User: The target is a uracil-DNA glycosylase-like domain-containing protein from Actinomycetota.

Target sequence: MEDALEQLDTLAARVRACTRCDDLLECRRRAVPGKGHPHTRVMVVSWCPEEADEAGDVPAGAGTVERLAASMPALTGPGRDELYVTGLIKCVPRTGGAVRAPRADEQEHCFEYLSREISITTPHWILTVGEETSRFLLRKLFRDLPHREGESLELRVFDNPAFKVVPVATPEEIAGREAREQKAYRDRLRALAQRMGI

Starting nanobody, numbered sequentially along the chain: EVQLVESGGGVVQPGGSLRLSCVASRITYGIYFMAWYRQTPGNQRDWLATILNRDRKSYADSVKGRFTVSRDNAKNTVYLQMNSLRPEDTALYYCRDLLYSYWGQGTLVTVSS

In silico complex, binder last:
């Protein structure tokens, strides 16, 4: 029986060696796998790795989680060690050296790795960071549940018998709000963290 | 993508037993996030049992102790063993992939004298 840590190590090696997207292969410095606790209760999923994520031994979205911790302190300290942190996309997409949005086919190809990360870790909670991440994953994981285009997804709980998905705003989106709204959002995140047991 | 086919439904007397099967195809990671539901006419589908990775199982109160979910990874099959069946267990039974959100077409179970 292969344990979860071995399965994640194997998956990370497959991510690092991935050649499925020709344009990403040519423009990335390296693919960035997810990283974290093999039996996490809470998985945090960002859109793409940032350029800084390519330089170190950190998961896709590490910088995003660090900045999100200003609004959700439970993501730091002992609670940080209990997380699994990853991106939907494992490569930094570029055109002519400049960061770009990932194409739809790149998103679809890379989702296979995320679905495997979910399968191995079996999280109770999945935080989706940002609008693009949230809409993509809800379309994939909750195809049968109604939601309306244009409605705010922010901090809504979408669940099935296996896990719950909660869209959260990016740190940049939060920082762009008025101080009262930032505080209100942080209070809601604190309540959410208590529900997640972090 | 993932395709799910249920079988094993039929007519059984109260107190009887049935075993339902759900065969999955086109799975890249195995059958790690599976559930059973049932539906009576005019109602929503009711969750019954879940089997997750590492055999993490859960059951609805209405079937706990009578129904057992299990998995055979070599056959890509999930089972629902139903014992001590009652007339109120009459329904269309579905398996569901909770990760990809696909449903089977269902298999009918009728419990009647």
């Amino acid at each position: 029986m292969e344990d979860a840590l071995e399965q994640l190590d194997t998956l990370a090696a497959r991510v690092r060696a991935c050649t499925r997207c020709d344009d990403l292969l040519e423009c990335r410095r390296r693919a960035v796998p997810g990283k974290g606790h093999p039996h996490t209760r809470v998985m945090v999923v960002s859109w793409c790795p940032e350029e800084a994520d390519e330089a170190g031994d950190v998961p896709a979205g590490a910088g995003t989680v660090e900045r999100l911790a200003a609004s959700m302190p439970a993501l730091t300290g002992p609670g940080r060690d209990e997380l699994y942190v990853t991106g939907l996309i494992k490569c930094v997409p570029r055109t002519g050296g400049a960061v770009r949005a990932p194409r739809a086919d790149e998103q679809e190809h890379c989702f296979e790795y995320l679905s495997r990360e979910i399968s191995i870790t079996t999280p109770h909670w999945i935080l989706t960071v940002g609008e693009e991440t949230s809409r993509f994953l809800l379309r994939k994981l909750f195809r049968d549940l109604p939601h309306r285009e244009g409605e705010s997804l922010e901090l809504r709980v979408f669940d099935n018998p296996a896990f719950k998905v909660v869209p959260v705003a990016t740190p940049e989106e939060i920082a762009g709000r008025e101080a009262r709204e930032q505080k209100a959002y942080r209070d809601r995140l604190r309540a959410l963290a208590q529900r997640m047991g972090i | 993508e993932v395709q799910l086919v249920e079988s094993g439904g039929g007519v059984v007397q109260p107190g009887g037993s049935l075993r339902l099967s759900c065969v999955a195809s086109r799975i890249t990671y195995g059958i790690y996030f599976m559930a059973w539901y049932r539906q009576t006419p005019g109602n929503q589908r009711d969750w019954l049992a879940t089997i997750l990775n590492r055999d993490r199982k859960s059951y609805a109160d209405s079937v706990k102790g009578r129904f057992t979910v299990s998995r055979d990874n070599a056959k890509n099959t999930v089972y629902l063993q139903m014992n001590s069946l009652r007339p109120e267990d009459t329904a269309l039974y579905y398996c569901r992939d909770l990760l990809y959100s696909y449903w089977g077409q269902g298999t009918l179970v009728t419990v009647s004298s």

Model: All structures and binding changes described here are predicted, not measured.

User: Would the Asn53 to Thr variant bind better or worse than the starting design?

Model: Worse, by prediction. In CDR2, Thr keeps Asn53's hydrogen bond to the target's Ser119 backbone and adds contact with Thr122. But the binder's Leu52 leaves Thr122, and its Arg54 loses a hydrogen bond to the target's Ile120 backbone, so the branched side chain may unsettle the loop.

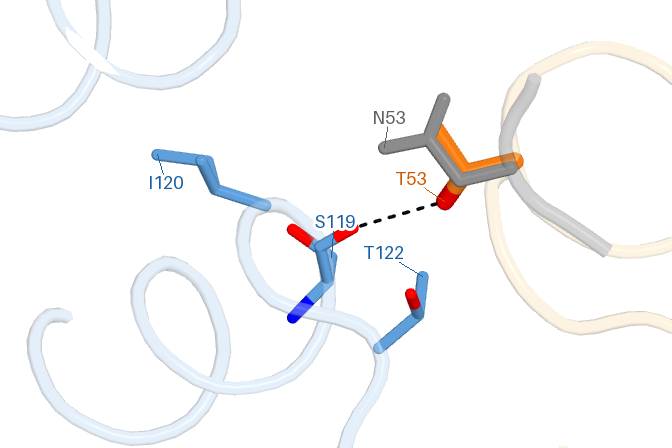
Asn53 to Thr, with the old side chain gray, the new one orange, and target Ser119, Ile120 and Thr122 blue. Throughout, dashed lines are the polar contacts of just the one model drawn; the text counts only contacts that most of the models share.

User: Does Arg56 to Gly strengthen the binder's hold?

Model: No, predicted binding gets far weaker. This CDR2 arginine only grazes the target's Thr122, and Gly makes no lasting contact. So small a loss hardly explains the drop; glycine's flexibility may contribute.

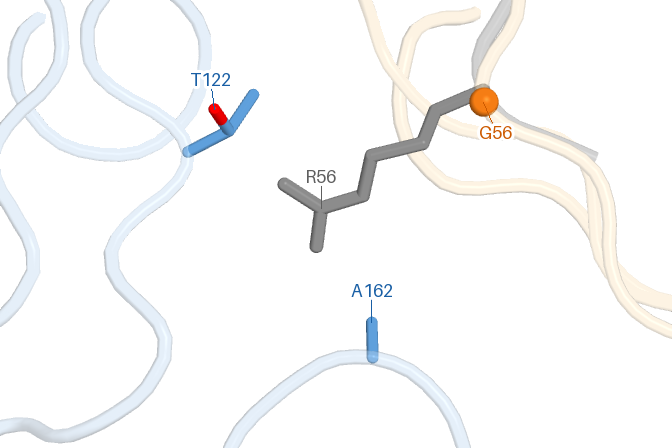
Arg56 to Gly, near target Thr122 and Ala162.

User: Is Asn53 to Trp something I'd regret ordering?

Model: Probably; predicted binding is far worse. Asn hydrogen-bonds to the target's Ser119 backbone, whereas the Trp variant cannot be placed reliably. The large ring may not fit there.

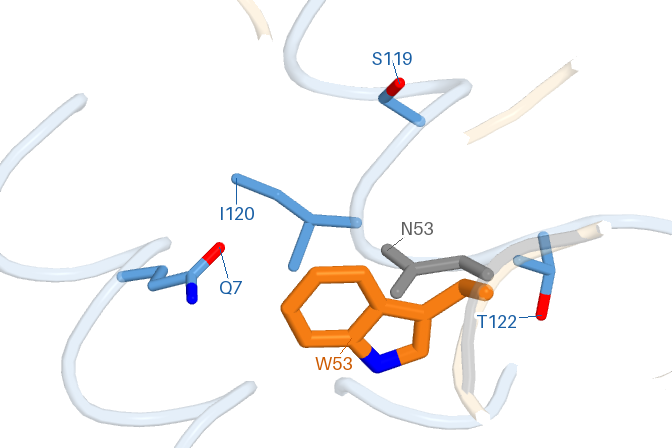
Asn53 to Trp, with target Gln7, Ser119, Ile120 and Thr122.

User: Which way does binding move with Leu98 to Ser?

Model: Sharply downward, in the prediction. Leu98, in CDR3, lies against the target's Pro161 and Ala162, and its backbone hydrogen-bonds to Asn160. Ser yields no trustworthy binding arrangement, plausibly because it is too small and polar to cover that patch.

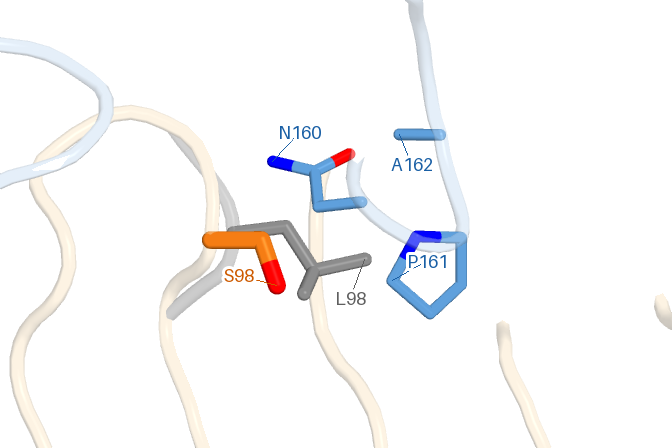
Leu98 to Ser, laid onto the earlier design's pose, beside target Asn160, Pro161 and Ala162.

User: Up, down or flat for Arg56 to Ser?

Model: Down, as modelled. Arginine's light touch on the target's Thr122 disappears, and the binder's Leu52 also loses that residue. The long side chain may help position CDR2.

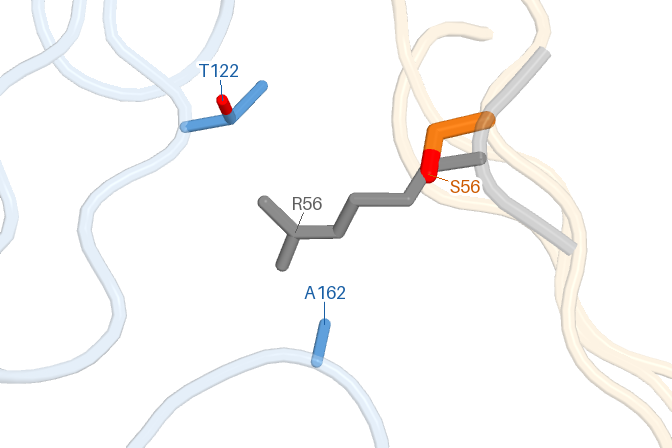
Arg56 to Ser, near target Thr122 and Ala162.

User: Would Phe33 to His bind better or worse?

Model: Better, by prediction, making it the current lead. In CDR1, Phe contacts the target's Ile118, Ser119, Thr122, Ala162 and Phe163; His keeps Ser119 and Phe163. The binder's Arg56 gains a hydrogen bond to Thr122, while Leu52 loses contact there. A smaller, more polar ring may let CDR2 settle differently.

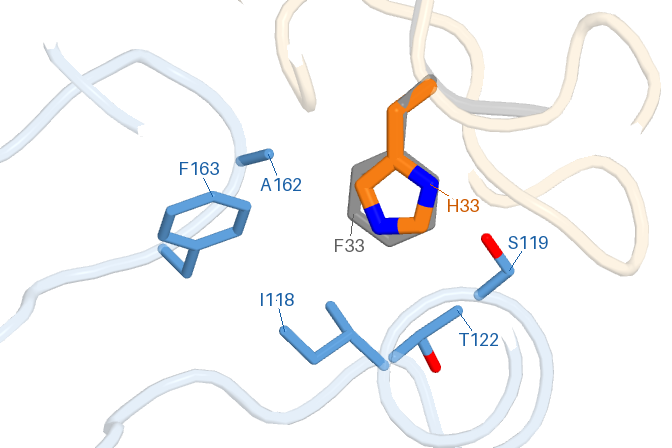
Phe33 to His, among target Ile118, Ser119, Thr122, Ala162 and Phe163.

User: Does Thr50 to Asp tighten the current lead's grip?

Model: No, computed binding is much weaker. Thr50, in CDR2, rests against the target's Pro161, and with Asp the modelled complex becomes uncertain. Burying a charge beside a nonpolar proline is probably costly.

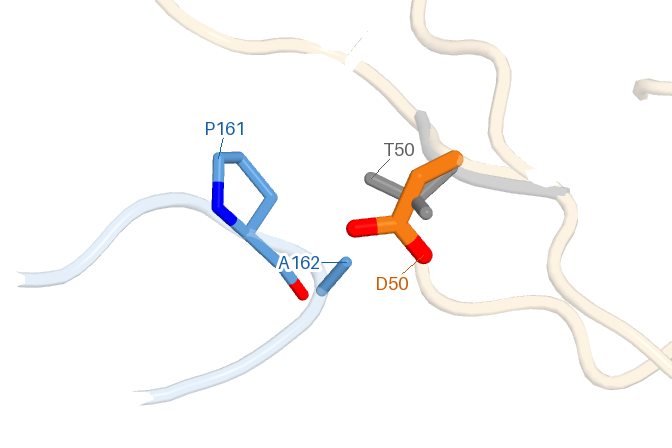
Thr50 to Asp, laid onto the earlier design's pose, beside target Pro161 and Ala162.

User: Would I regret ordering His33 to Tyr?

Model: Probably; binding is expected to worsen. Tyr extends histidine's contacts to the target's Ile118, Thr122 and Ala162 and hydrogen-bonds to the Ile118 backbone, but the binder's Leu98 loses Ala162. Phe and Tyr both trail His, suggesting that larger rings crowd this spot.

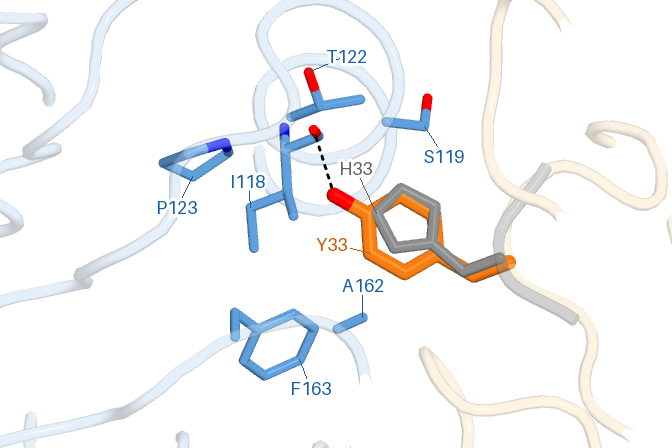
His33 to Tyr, with target Ile118, Ser119, Thr122, Ala162 and Phe163.

User: In which direction does Leu99 to Thr shift binding?

Model: Steeply downward, as computed. This CDR3 leucine reaches the target's Ser115, Ile118 and Phe163; Thr reaches only Ser115. The binder's Arg56 also loses its hydrogen bonds to target Thr122. Thr seems too short and polar for the hydrophobic surface.

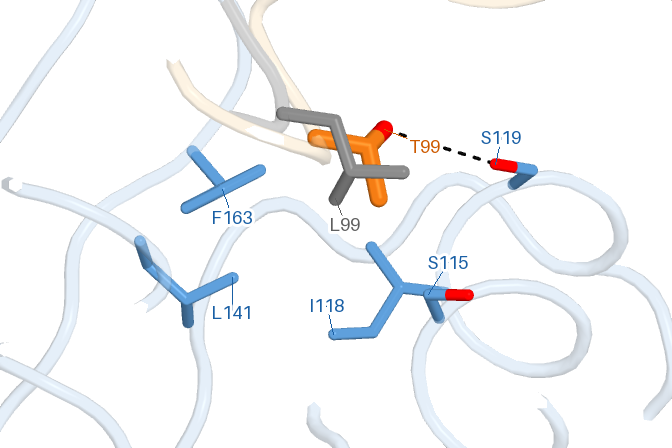
Leu99 to Thr, with target Ser115, Ile118 and Phe163.

User: Up, down or flat for Tyr100 to Gln?

Model: Up by a large predicted margin, so this becomes the current lead, retaining His33. In CDR3, Gln preserves tyrosine's contact with the target's Phe111, its hydrogen bond to Ser115 and its backbone bond to Arg143, and adds a side-chain hydrogen bond to Arg143. The binder's Tyr29 also engages target Ser115 and Ser119, though Leu99 loses target Phe163. A flexible amide, able to donate and accept hydrogen bonds, seems well suited here.

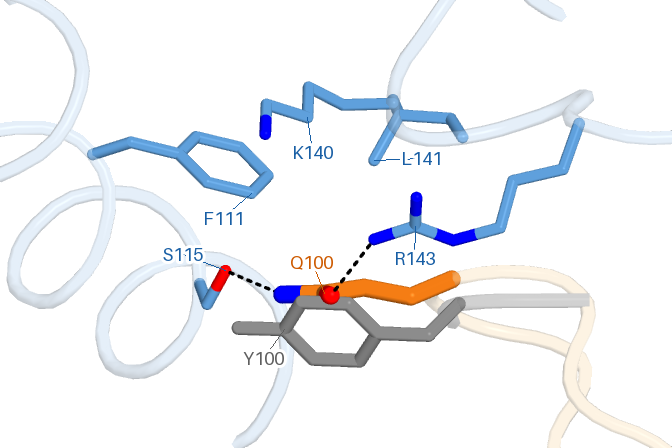
Tyr100 to Gln, with target Phe111, Ser115 and Arg143.

User: Would Arg56 to Phe bind better or worse than the current lead?

Model: Worse, the prediction says. Arg56 now hydrogen-bonds to the target's His124 and Thr122 backbone. Phe cannot form those bonds and finds no stable contact. With Gly and Ser also falling short, the site appears to favor a long polar side chain.

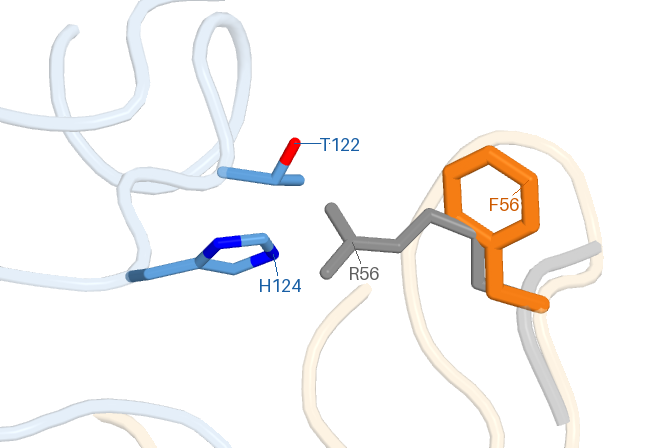
Arg56 to Phe, near target Thr122 and His124.

User: Does Leu98 to Phe strengthen binding?

Model: No, modelled binding weakens greatly. Phe keeps leucine's packing against the target's Asn160, Pro161 and Ala162 and reaches Phe163, but the backbone hydrogen bond to Asn160 goes. The ring may displace CDR3, and a new salt bridge from binder Glu1 to target Arg143 does not compensate.

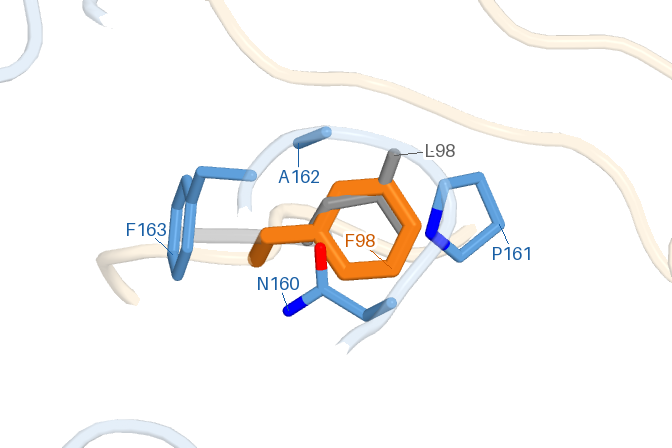
Leu98 to Phe, against target Asn160, Pro161, Ala162 and Phe163.

User: Is Leu98 to Val a mutation I'd regret?

Model: Probably; predicted binding declines. Val still touches the target's Asn160 and Ala162 but loses Pro161 and the backbone hydrogen bond to Asn160. Hydrophobicity alone seems insufficient without leucine's reach.

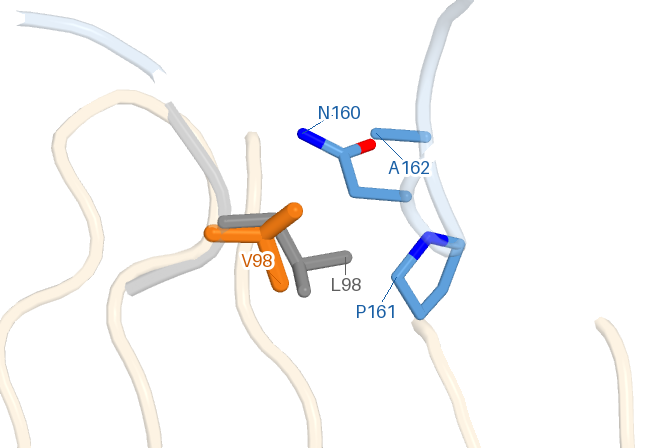
Leu98 to Val, beside target Asn160, Pro161 and Ala162.

User: Which direction does Tyr32 to Leu take binding?

Model: Far downward, by prediction. In CDR1, Tyr only brushes the target's Ser119, while Leu sits against it. However, the binder's His33 loses target Ile118, and its Leu52 and Arg56 lose contacts with target Thr122. Tyr may matter by supporting the surrounding loops.

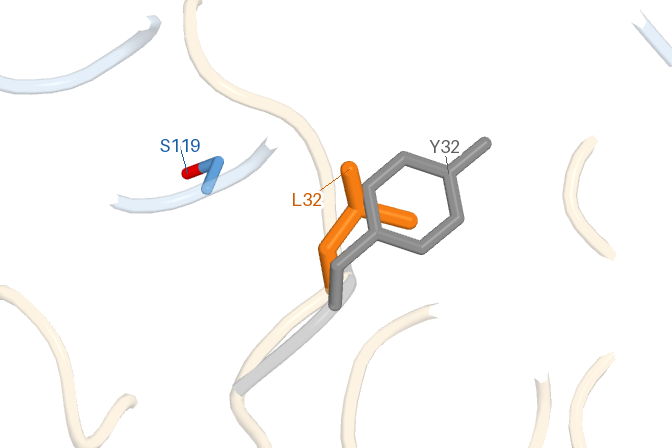
Tyr32 to Leu, beside target Ser119.

User: Up, down or flat for Leu52 to Thr?

Model: Well down, as computed. This CDR2 leucine covers the target's Thr122 and Ala162, whereas Thr holds no consistent contact. The binder's His33 also loses target Ile118 and Ser119, which Tyr32 picks up. Leucine's nonpolar bulk probably helps seat both loops.

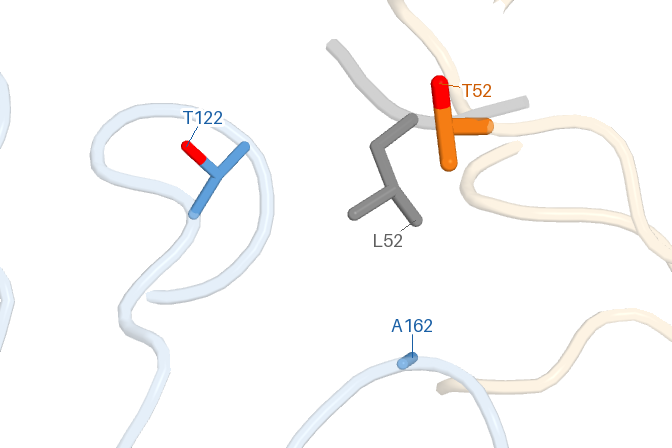
Leu52 to Thr, near target Thr122 and Ala162.

User: Would Leu98 to Tyr bind better or worse than the current lead?

Model: Far worse, in the prediction. Like Phe, Tyr adds the target's Phe163 to leucine's contacts but forfeits the backbone hydrogen bond to Asn160. The binder's Leu99 and Gln100 also lose contacts with target Ser115, again suggesting that a ring pushes CDR3 out of place.

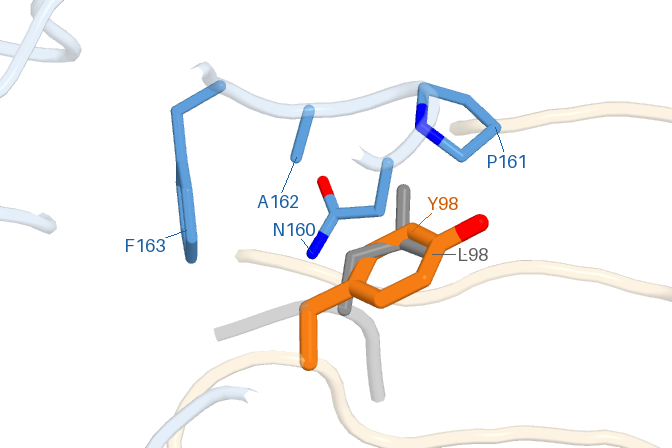
Leu98 to Tyr, against target Asn160, Pro161, Ala162 and Phe163.

User: Does Tyr32 to Arg improve the binder's hold?

Model: No, it is expected to weaken greatly. Arg turns tyrosine's faint touch on the target's Ser119 into fuller contact and hydrogen-bonds to Gln7. Yet, as with Leu at this position, the binder's Leu52 and Arg56 lose contacts with target Thr122, which fits a supporting role for Tyr.

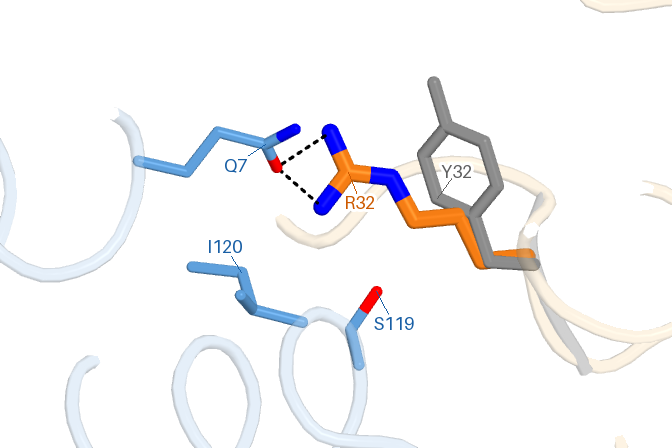
Tyr32 to Arg, with target Gln7, Ser119 and Ile120.

User: Which design comes out best, and what does this target want?

Model: The best carries Phe33 to His and Tyr100 to Gln. It is predicted to bind far better than the starting design, with a confidently modelled interface.

Final sequence: EVQLVESGGGVVQPGGSLRLSCVASRITYGIYHMAWYRQTPGNQRDWLATILNRDRKSYADSVKGRFTVSRDNAKNTVYLQMNSLRPEDTALYYCRDLLQSYWGQGTLVTVSS

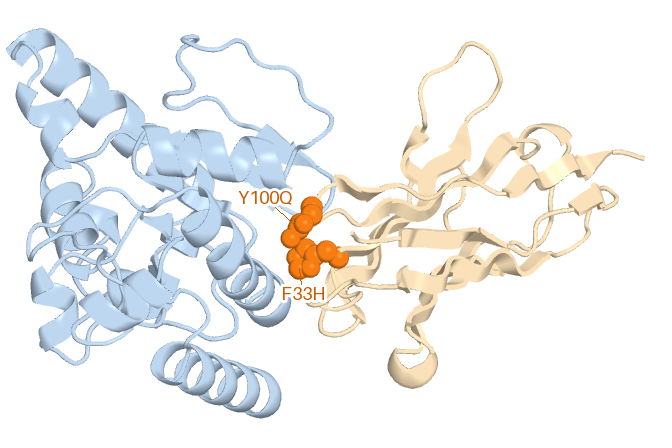
The whole final complex, target pale blue and binder pale orange, with the side chains at His33 and Gln100 as orange spheres.

The predictions favor a hydrophobic core with polar edges. The binder's Leu52, Leu98 and Leu99 cover the target's Ile118, Thr122, Pro161 and Ala162, with Leu98 also holding a backbone hydrogen bond to Asn160. Position 33 prefers compact His to larger rings.

Around that core, they favor a flexible amide at binder position 100, bridging target Ser115 and Arg143; Asn at 53, bonding to the target's Ser119 backbone; and Arg at 56, reaching target Thr122 and His124. The binder's Tyr32 is worth keeping despite its minimal contact. Binder Tyr29, Trp47, Arg54 and residues 101 to 103 also engage the target, but no variant tests them.

The predictions argue against shortening the leucines, placing an aromatic at 98, putting bulk or branching at 53, or adding a negative charge at 50. Extra contacts at a mutated position often accompany weaker predicted binding when neighboring residues lose theirs.